# Nanobody substitutions at an acylphosphatase interface

The target is acylphosphatase: MKTLLVRISGKVQGVWYRGWTVETAKGLGLAGWVRNRADGTVEALFHGPEAAVEAMLIACRGGPPSARVDDLRVTPVAAPDQPGFSQKPSL

The starting nanobody, numbered sequentially rather than by an antibody scheme: QWQLVESGGGLVQAGGSLRLSCTASGFPLSRQSVGWYRQTAGNEREWVAFITSDGLTKYADSVKGRFTISRDNAKNTVYLQMNSLKPEDTAVYYCAALDIDTYTFSWGQGTPVTVSS

In silico complex, binder last:
């Protein structure tokens, strides 16, 4: 199992990135969350089997069709307290 | 030097097939997760398919059932078999390798694909 905190920069807000992330992560069986940040980035936590987490990073590098992803900053972190994958309030 | 090189693009009629190759030099792809992406004129680069280091594959909905990603570690190459091609598949296709230790991406220069009606 692997848990990664990911900060996604580019044209990633207002392009359905969070909704797309929830759908994609659920399809991969991942736990975690996604939210917008005030600096224009998307922040997400992905927890699951290593292959599924790697798959999620590859998908996030492209994003939904309207997004332009410039960078993914990845930090290993502790596993989440709760199961499932959800959208969190923007910070 | 450390490179990814895409090949196999070209002009093909709608309904046809192409196989793209992504070959690494200077590092083994066997320890890398690899994604295929495409960029149409005037648009952003979009994800198409991936294969992980342990062989898990996934596809974007727009290509599911038509494209197949595979890996040949002996040739240090990842393939994208593209069948039942449509004009909307016209794009420059890029491969990228994800380093699972650093979570950084290495990109190829792209191979253009044109699907005529």
């Amino acid at each position: 199992m692997k848990t990664l905190l990911v900060r996604i920069s580019g044209k990633v807000q207002g392009v359905w990135y969070r909704g797309w992330t929830v759908e994609t992560a659920k399809g991969l069986g991942l736990a975690g969350w996604v939210r917008n940040r005030a600096d224009g980035t998307v922040e997400a936590l992905f927890h699951g089997p290593e292959a599924a987490v790697e798959a999620m990073l590859i998908a996030c590098r492209g994003g939904p069709p309207s997004a332009r992803v410039d960078d993914l900053r990845v930090t290993p972190v502790a596993a989440p307290d709760q199961p499932g994958f959800s959208q969190k309030p923007s910070l | 030097q450390w490179q990814l090189v895409e090949s196999g693009g070209g002009l093909v009629q709608a309904g046809g097939s192409l196989r793209l190759s992504c070959t690494a030099s200077g590092f083994p792809l066997s320890r890398q997760s690899v994604g295929w992406y495409r960029q149409t004129a005037g648009n952003e680069r979009e994800w198409v398919a991936f294969i992980t280091s342990d062989g898990l594959t996934k596809y974007a909905d727009s290509v599911k059932g038509r494209f197949t990603i595979s890996r040949d570690n002996a040739k240090n190459t990842v393939y994208l078999q593209m069948n039942s091609l449509k004009p909307e598949d016209t794009a420059v296709y890029y491969c990228a390798a994800l380093d699972i230790d650093t979570y950084t991406f290495s990109w190829g220069q792209g191979t253009p694909v044109t699907v005529s009606s």

All structures and binding outcomes here are model predictions, and experiments might show otherwise.

## CDR3 and the CDR1 flank

Step 1 makes V34M and I100S in the starting design, the first parent. Binder V34, in CDR1, only grazes target I58, while I100, in CDR3, rests against target helix residue E54. With both installed, the nanobody is predicted to be a superior binder, and it becomes the parent. M34 remains marginal, S100 just brushes target E50 and E54, and binder T52 loses contact with target A55. A small polar residue may suit these acidic neighbours better than isoleucine, but the two effects are not separated.

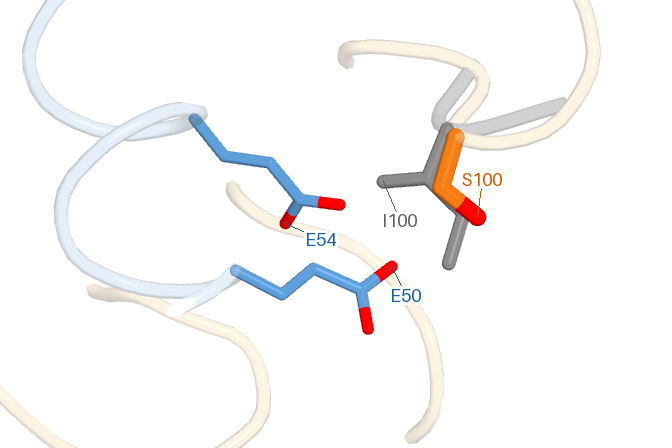
I100S beside target E50 and E54, with the old side chain gray, the new one orange and target residues blue. Only one of the repeated predictions is pictured each time, with dashes for its possible hydrogen bonds; the text counts only contacts that most of the models share.

Step 2 makes Y103N in CDR3. The tyrosine hydrogen-bonds to target K2 and covers a hydrophobic patch formed by target strand residues L4 and V74 and helix residue L57. Benchmarked against the parent, the variant ranks lower for predicted binding. N103 keeps the hydrogen bond and touches target L4 and V74, but leaves L57, which binder F105 now meets. The hydrogen bond alone seems unable to replace the ring's broad surface.

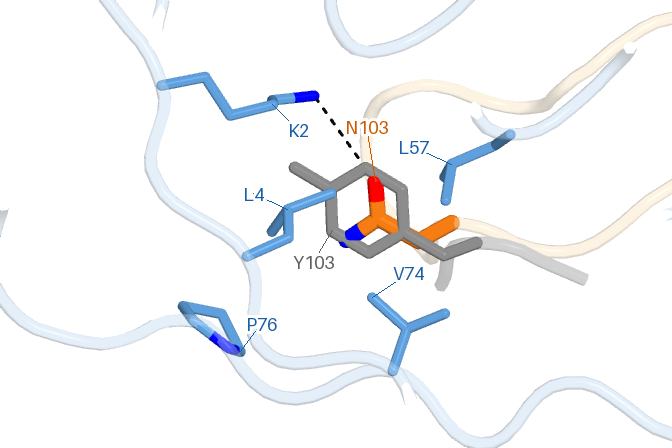
Y103N among target K2, L4, L57 and V74.

Step 3 tries Y103L, replacing the same ring on target K2, L4, L57 and V74. Due to this substitution, the modelled interaction is undermined. Leucine retains only target L4 and V74, while binder F50 gains target A59. It suits the patch chemically, but probably lacks the reach, and it cannot form the hydrogen bond.

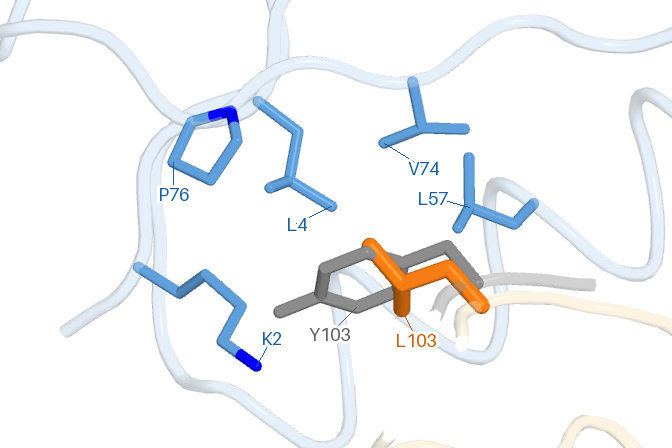
Y103L among target K2, L4, L57 and V74.

Step 4 exchanges that patch-covering tyrosine for isoleucine. With Y103I installed, the nanobody is expected to be a far inferior binder. Only target V74 stays in contact with this position, although binder F50 again picks up target A59. Branching close to the backbone may keep isoleucine from spanning the patch.

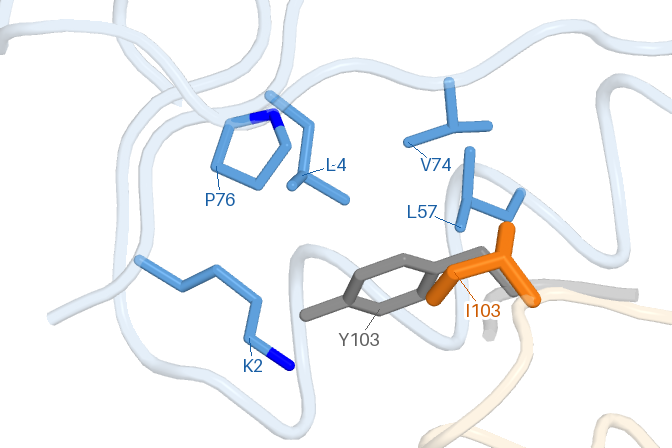
Y103I among target K2, L4, L57 and V74.

## CDR2 and the CDR3 aromatics

Step 5 pairs T52S with S53R in CDR2. Binder T52 lies against target A51, and S53 scarcely reaches target E54. Compared with the parent, this variant ranks higher for predicted binding, and both substitutions carry forward. R53 forms a salt bridge with target E50, while S52 eases away from target A51. Binder S33 and F50 gain packing against target E54, and binder W47 against target I58. A positive charge facing this acidic stretch of helix is a plausible reason, though the serine may contribute.

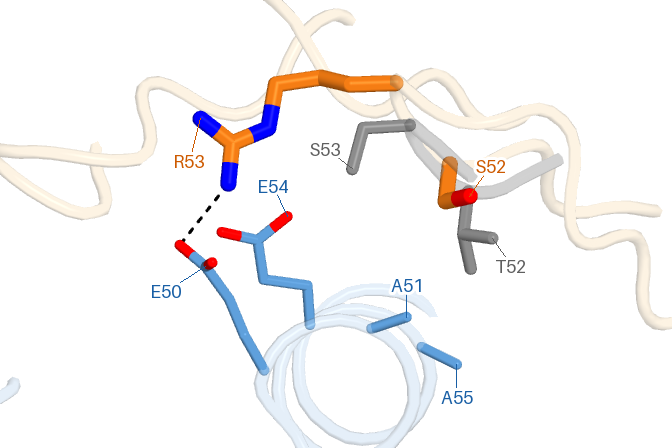
T52S and S53R beside target E50, A51, E54 and A55.

Step 6 combines Y103L and F105S. Binder Y103 spans target K2 and the hydrophobic patch, and F105 nestles against target I58, R61 and L72. With this pair, the predicted interaction is severely undermined. The variant cannot be placed reliably on the target, so its contacts are unknown. Y103L was already unfavourable in an earlier parent, and removing a second ring likely adds to the cost.

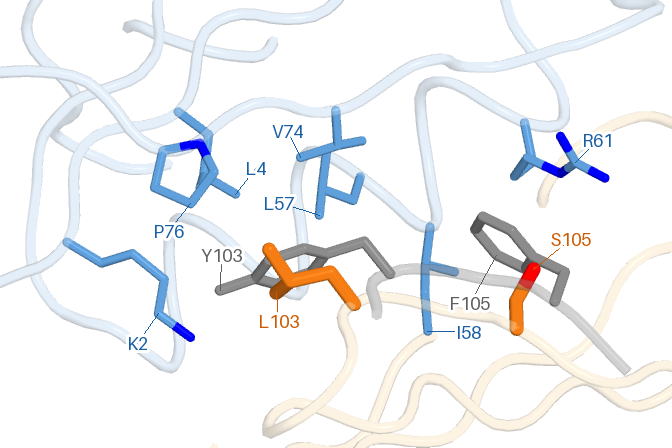
Y103L and F105S with target K2, L4, L57, I58, R61 and V74.

Step 7 makes F50Y and Y103W. Binder F50 lies along target E54, A55 and I58, while Y103 holds target K2 and the patch. With both installed, the nanobody is predicted to be an inferior binder. Y50 adds a hydrogen bond to the backbone of target A51. W103 covers the patch and reaches target E54, but touches K2 without a hydrogen bond. Binder S100 loses a hydrogen bond to target E54, and binder L56 leaves target A51. These losses may outweigh the gains, though neither substitution can be singled out.

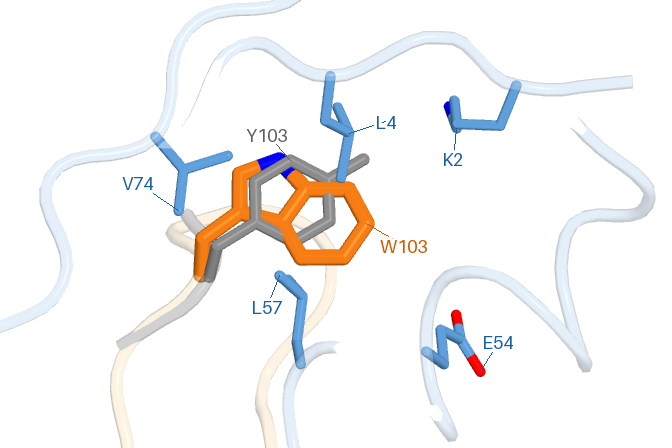
Y103W among target K2, L4, E54, L57 and V74.

Step 8 makes S52T, restoring threonine where serine lightly touches target A51. Against the parent, the variant ranks lower for computed binding. T52 sits more firmly on target A51, but binder S33 and F50 lose packing against target E54, and binder E44 leaves target A67. In this parent, the extra methyl group may shift how the nanobody is seated.

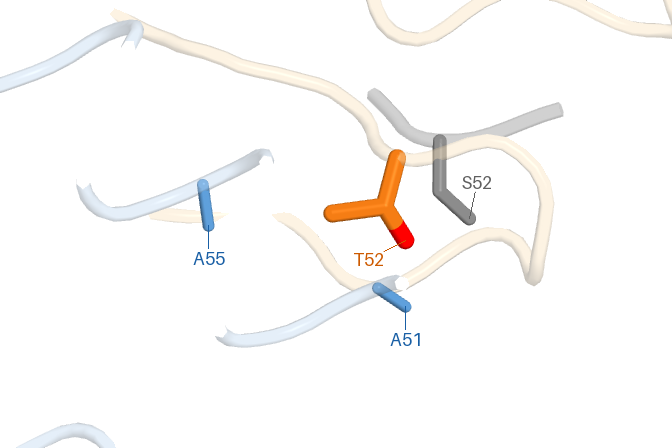
S52T beside target A51 and A55.

Step 9 combines Y103M and F105E, replacing the rings that cover the hydrophobic patch and target I58, R61 and L72. Due to these substitutions, the modelled interaction is greatly weakened. No dependable bound arrangement emerges. Although glutamate could in principle pair with target R61, losing both rings and placing a charge near target I58 and L72 probably costs much more.

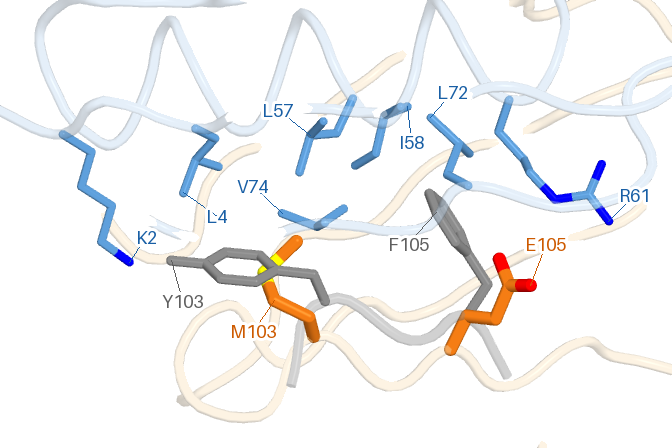
Y103M and F105E laid onto the parent's pose, with target K2, L4, L57, I58, R61, L72 and V74.

## The loops around the target helix

Step 10 makes S33H in CDR1 and K58M in CDR2. Binder S33 touches and hydrogen-bonds to target E54, and binder K58 leans on target L28. With these installed, the nanobody is expected to bind less well. Both new residues keep the same contacts, which leaves the decline unexplained.

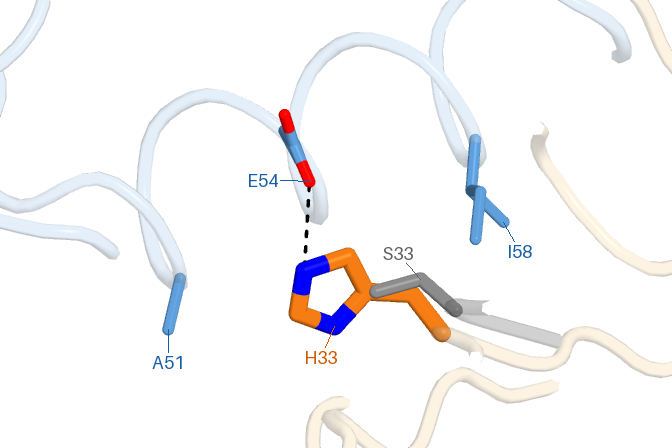
S33H near target A51, E54 and I58.

Step 11 pairs S33T with R53S. Binder S33 hydrogen-bonds to target E54, and R53 forms the salt bridge with target E50. Benchmarked against the parent, the variant ranks far lower for predicted binding. T33 touches target E54 and I58 without the hydrogen bond, and S53 has no lasting partner. Binder W47, F50 and L56 also lose packing along the helix. Giving up polar links to both glutamates is the likely cause, though each substitution's share is unknown.

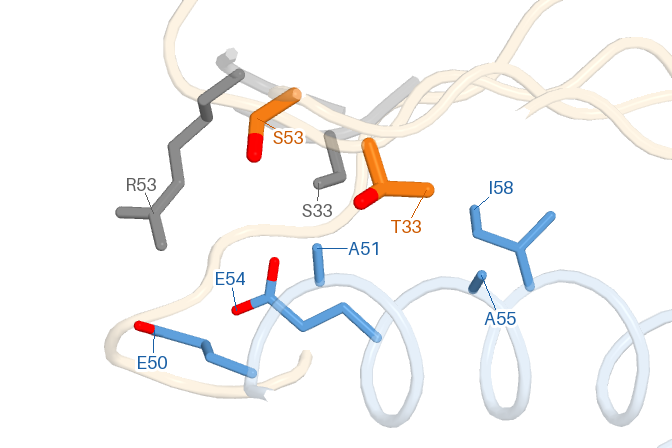
S33T and R53S with target E50, A51, E54 and I58.

Step 12 makes M34V and Y103V. Binder M34 only skims target I58, whereas Y103 engages target K2, L4, L57 and V74. With this pair, the computed interaction is undermined. V34 stays peripheral, V103 reaches only target V74, and binder S100 gains packing against target E54. Lost patch coverage would fit the earlier results at position 103, but the contacts do not explain why this pair costs less than Y103I did.

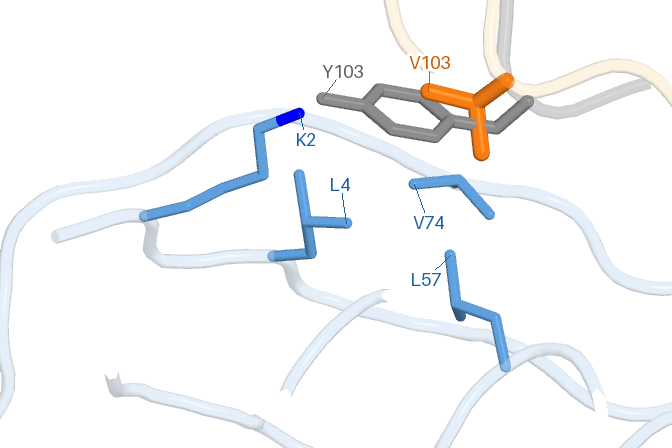
Y103V among target K2, L4, L57 and V74.

Step 13 makes K58G, removing the binder side chain that rests on target L28. With K58G installed, the nanobody is predicted to be a superior binder, and it becomes the parent. G58 makes no persistent contact, but binder S52, R53 and D54 all settle against target A51. Binder L56 leaves that alanine, and target E54 loses its packing with binder F50 and its hydrogen bond with binder S100. The benefit appears indirect: glycine may let CDR2 sit differently against the helix.

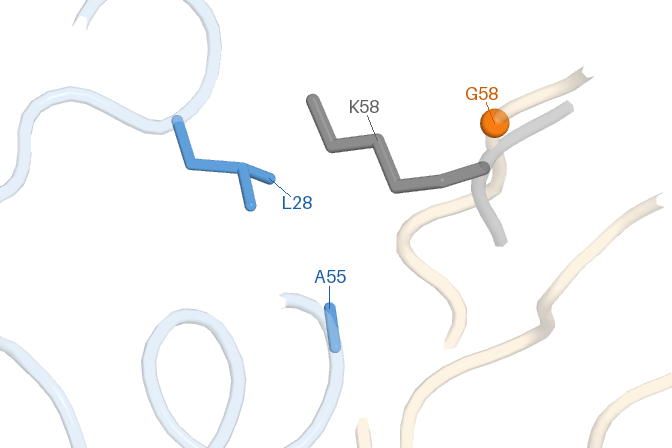
K58G near target L28 and A55.

Step 14 combines S52Y and R53K. Both original residues touch target A51, and in this parent R53 forms salt bridges with target E50 and E54. Compared with the parent, the variant ranks far lower for predicted binding. Y52 hydrogen-bonds to target E50 and lies across E50, A51 and E54, while K53 bridges only to E50. Binder D54 leaves target A51, although binder Y37 gains target G62 and binder S100 regains its hydrogen bond. The bulky ring may displace the loop, and lysine may span the glutamates less readily than arginine.

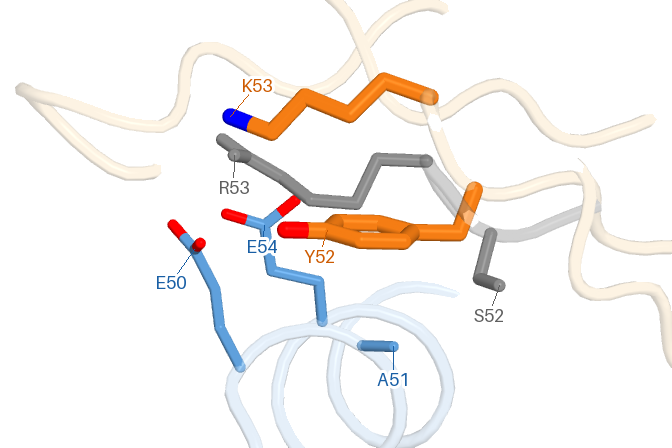
S52Y and R53K beside target E50, A51 and E54.

Step 15 makes S33Y and L98Y. Binder S33 hydrogen-bonds to target E54, and L98, in CDR3, fits against target E54, L57 and I58. Due to the two tyrosines, the modelled interaction is weakened. Y33 touches target A51, E54 and I58 without the hydrogen bond, which Y98 now supplies while keeping leucine's contacts. Despite some added packing elsewhere, binder S52 and R53 leave target A51, and R53 loses its salt bridge to target E54. Together, the rings may crowd CDR2 away from the helix.

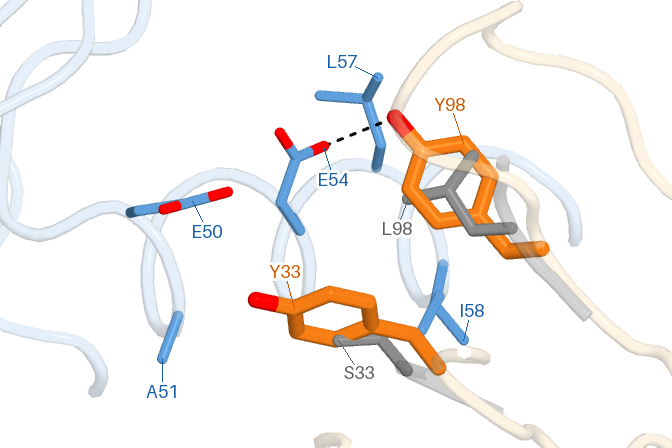
S33Y and L98Y with target E50, A51, E54, L57 and I58.

Step 16 tries S52T in the parent carrying G58, where serine already rests against target A51. With S52T installed, the nanobody is predicted to be a roughly equivalent binder, and the parent is retained. T52 touches target A51 and A55, binder Y37 gains target G62, and binder R53 loses target A51. These shifts may cancel. The contrast with step 8 suggests that tolerance for threonine depends on binder position 58.

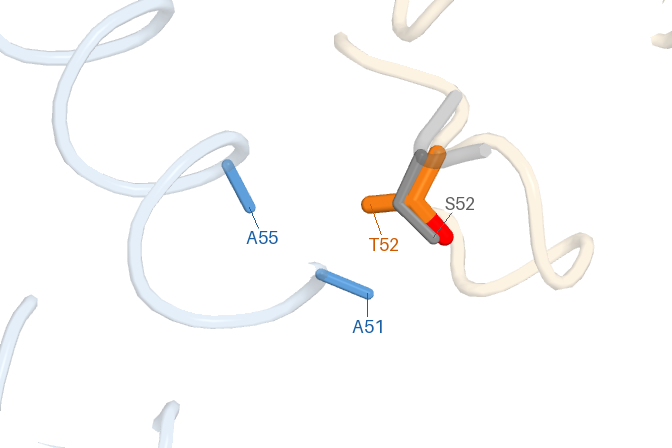
S52T beside target A51 and A55.

## The whole interface

The best design comes from step 13. It carries V34M, T52S, S53R, K58G and I100S, ranks far above the start for predicted binding, and has a confidently modelled interface.

Its sequence: QWQLVESGGGLVQAGGSLRLSCTASGFPLSRQSMGWYRQTAGNEREWVAFISRDGLTGYADSVKGRFTISRDNAKNTVYLQMNSLKPEDTAVYYCAALDSDTYTFSWGQGTPVTVSS

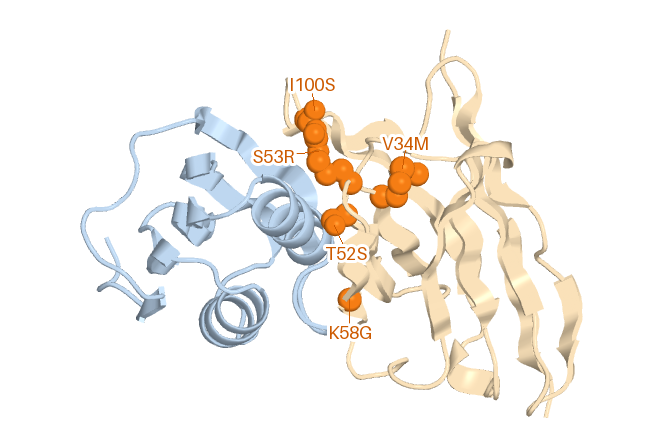
The final complex, with the target pale blue, the binder pale orange and side chains that differ from the start as orange spheres.

The predictions favour aromatic CDR3 residues over the target's hydrophobic surface. Binder Y103 both covers target L4, L57 and V74 and hydrogen-bonds to K2, and every variant lacking it ranks lower. Binder F105 covers target I58, R61 and L72, though it is only ever changed alongside Y103. Binder F50 and L98 line the helix, supported by framework Y37, W47 and W107, which are never varied.

At target E50 and E54, the predictions favour binder R53 bridging both glutamates, with a small hydrogen-bonding serine at position 33. They also favour a small residue at binder position 52, glycine at 58, and M34 and S100 as a pair. They disfavour stripping the CDR3 rings, giving up the polar links to the glutamates, and the combinations that put bulky side chains at binder positions 33, 52 or 98, even when these add contacts.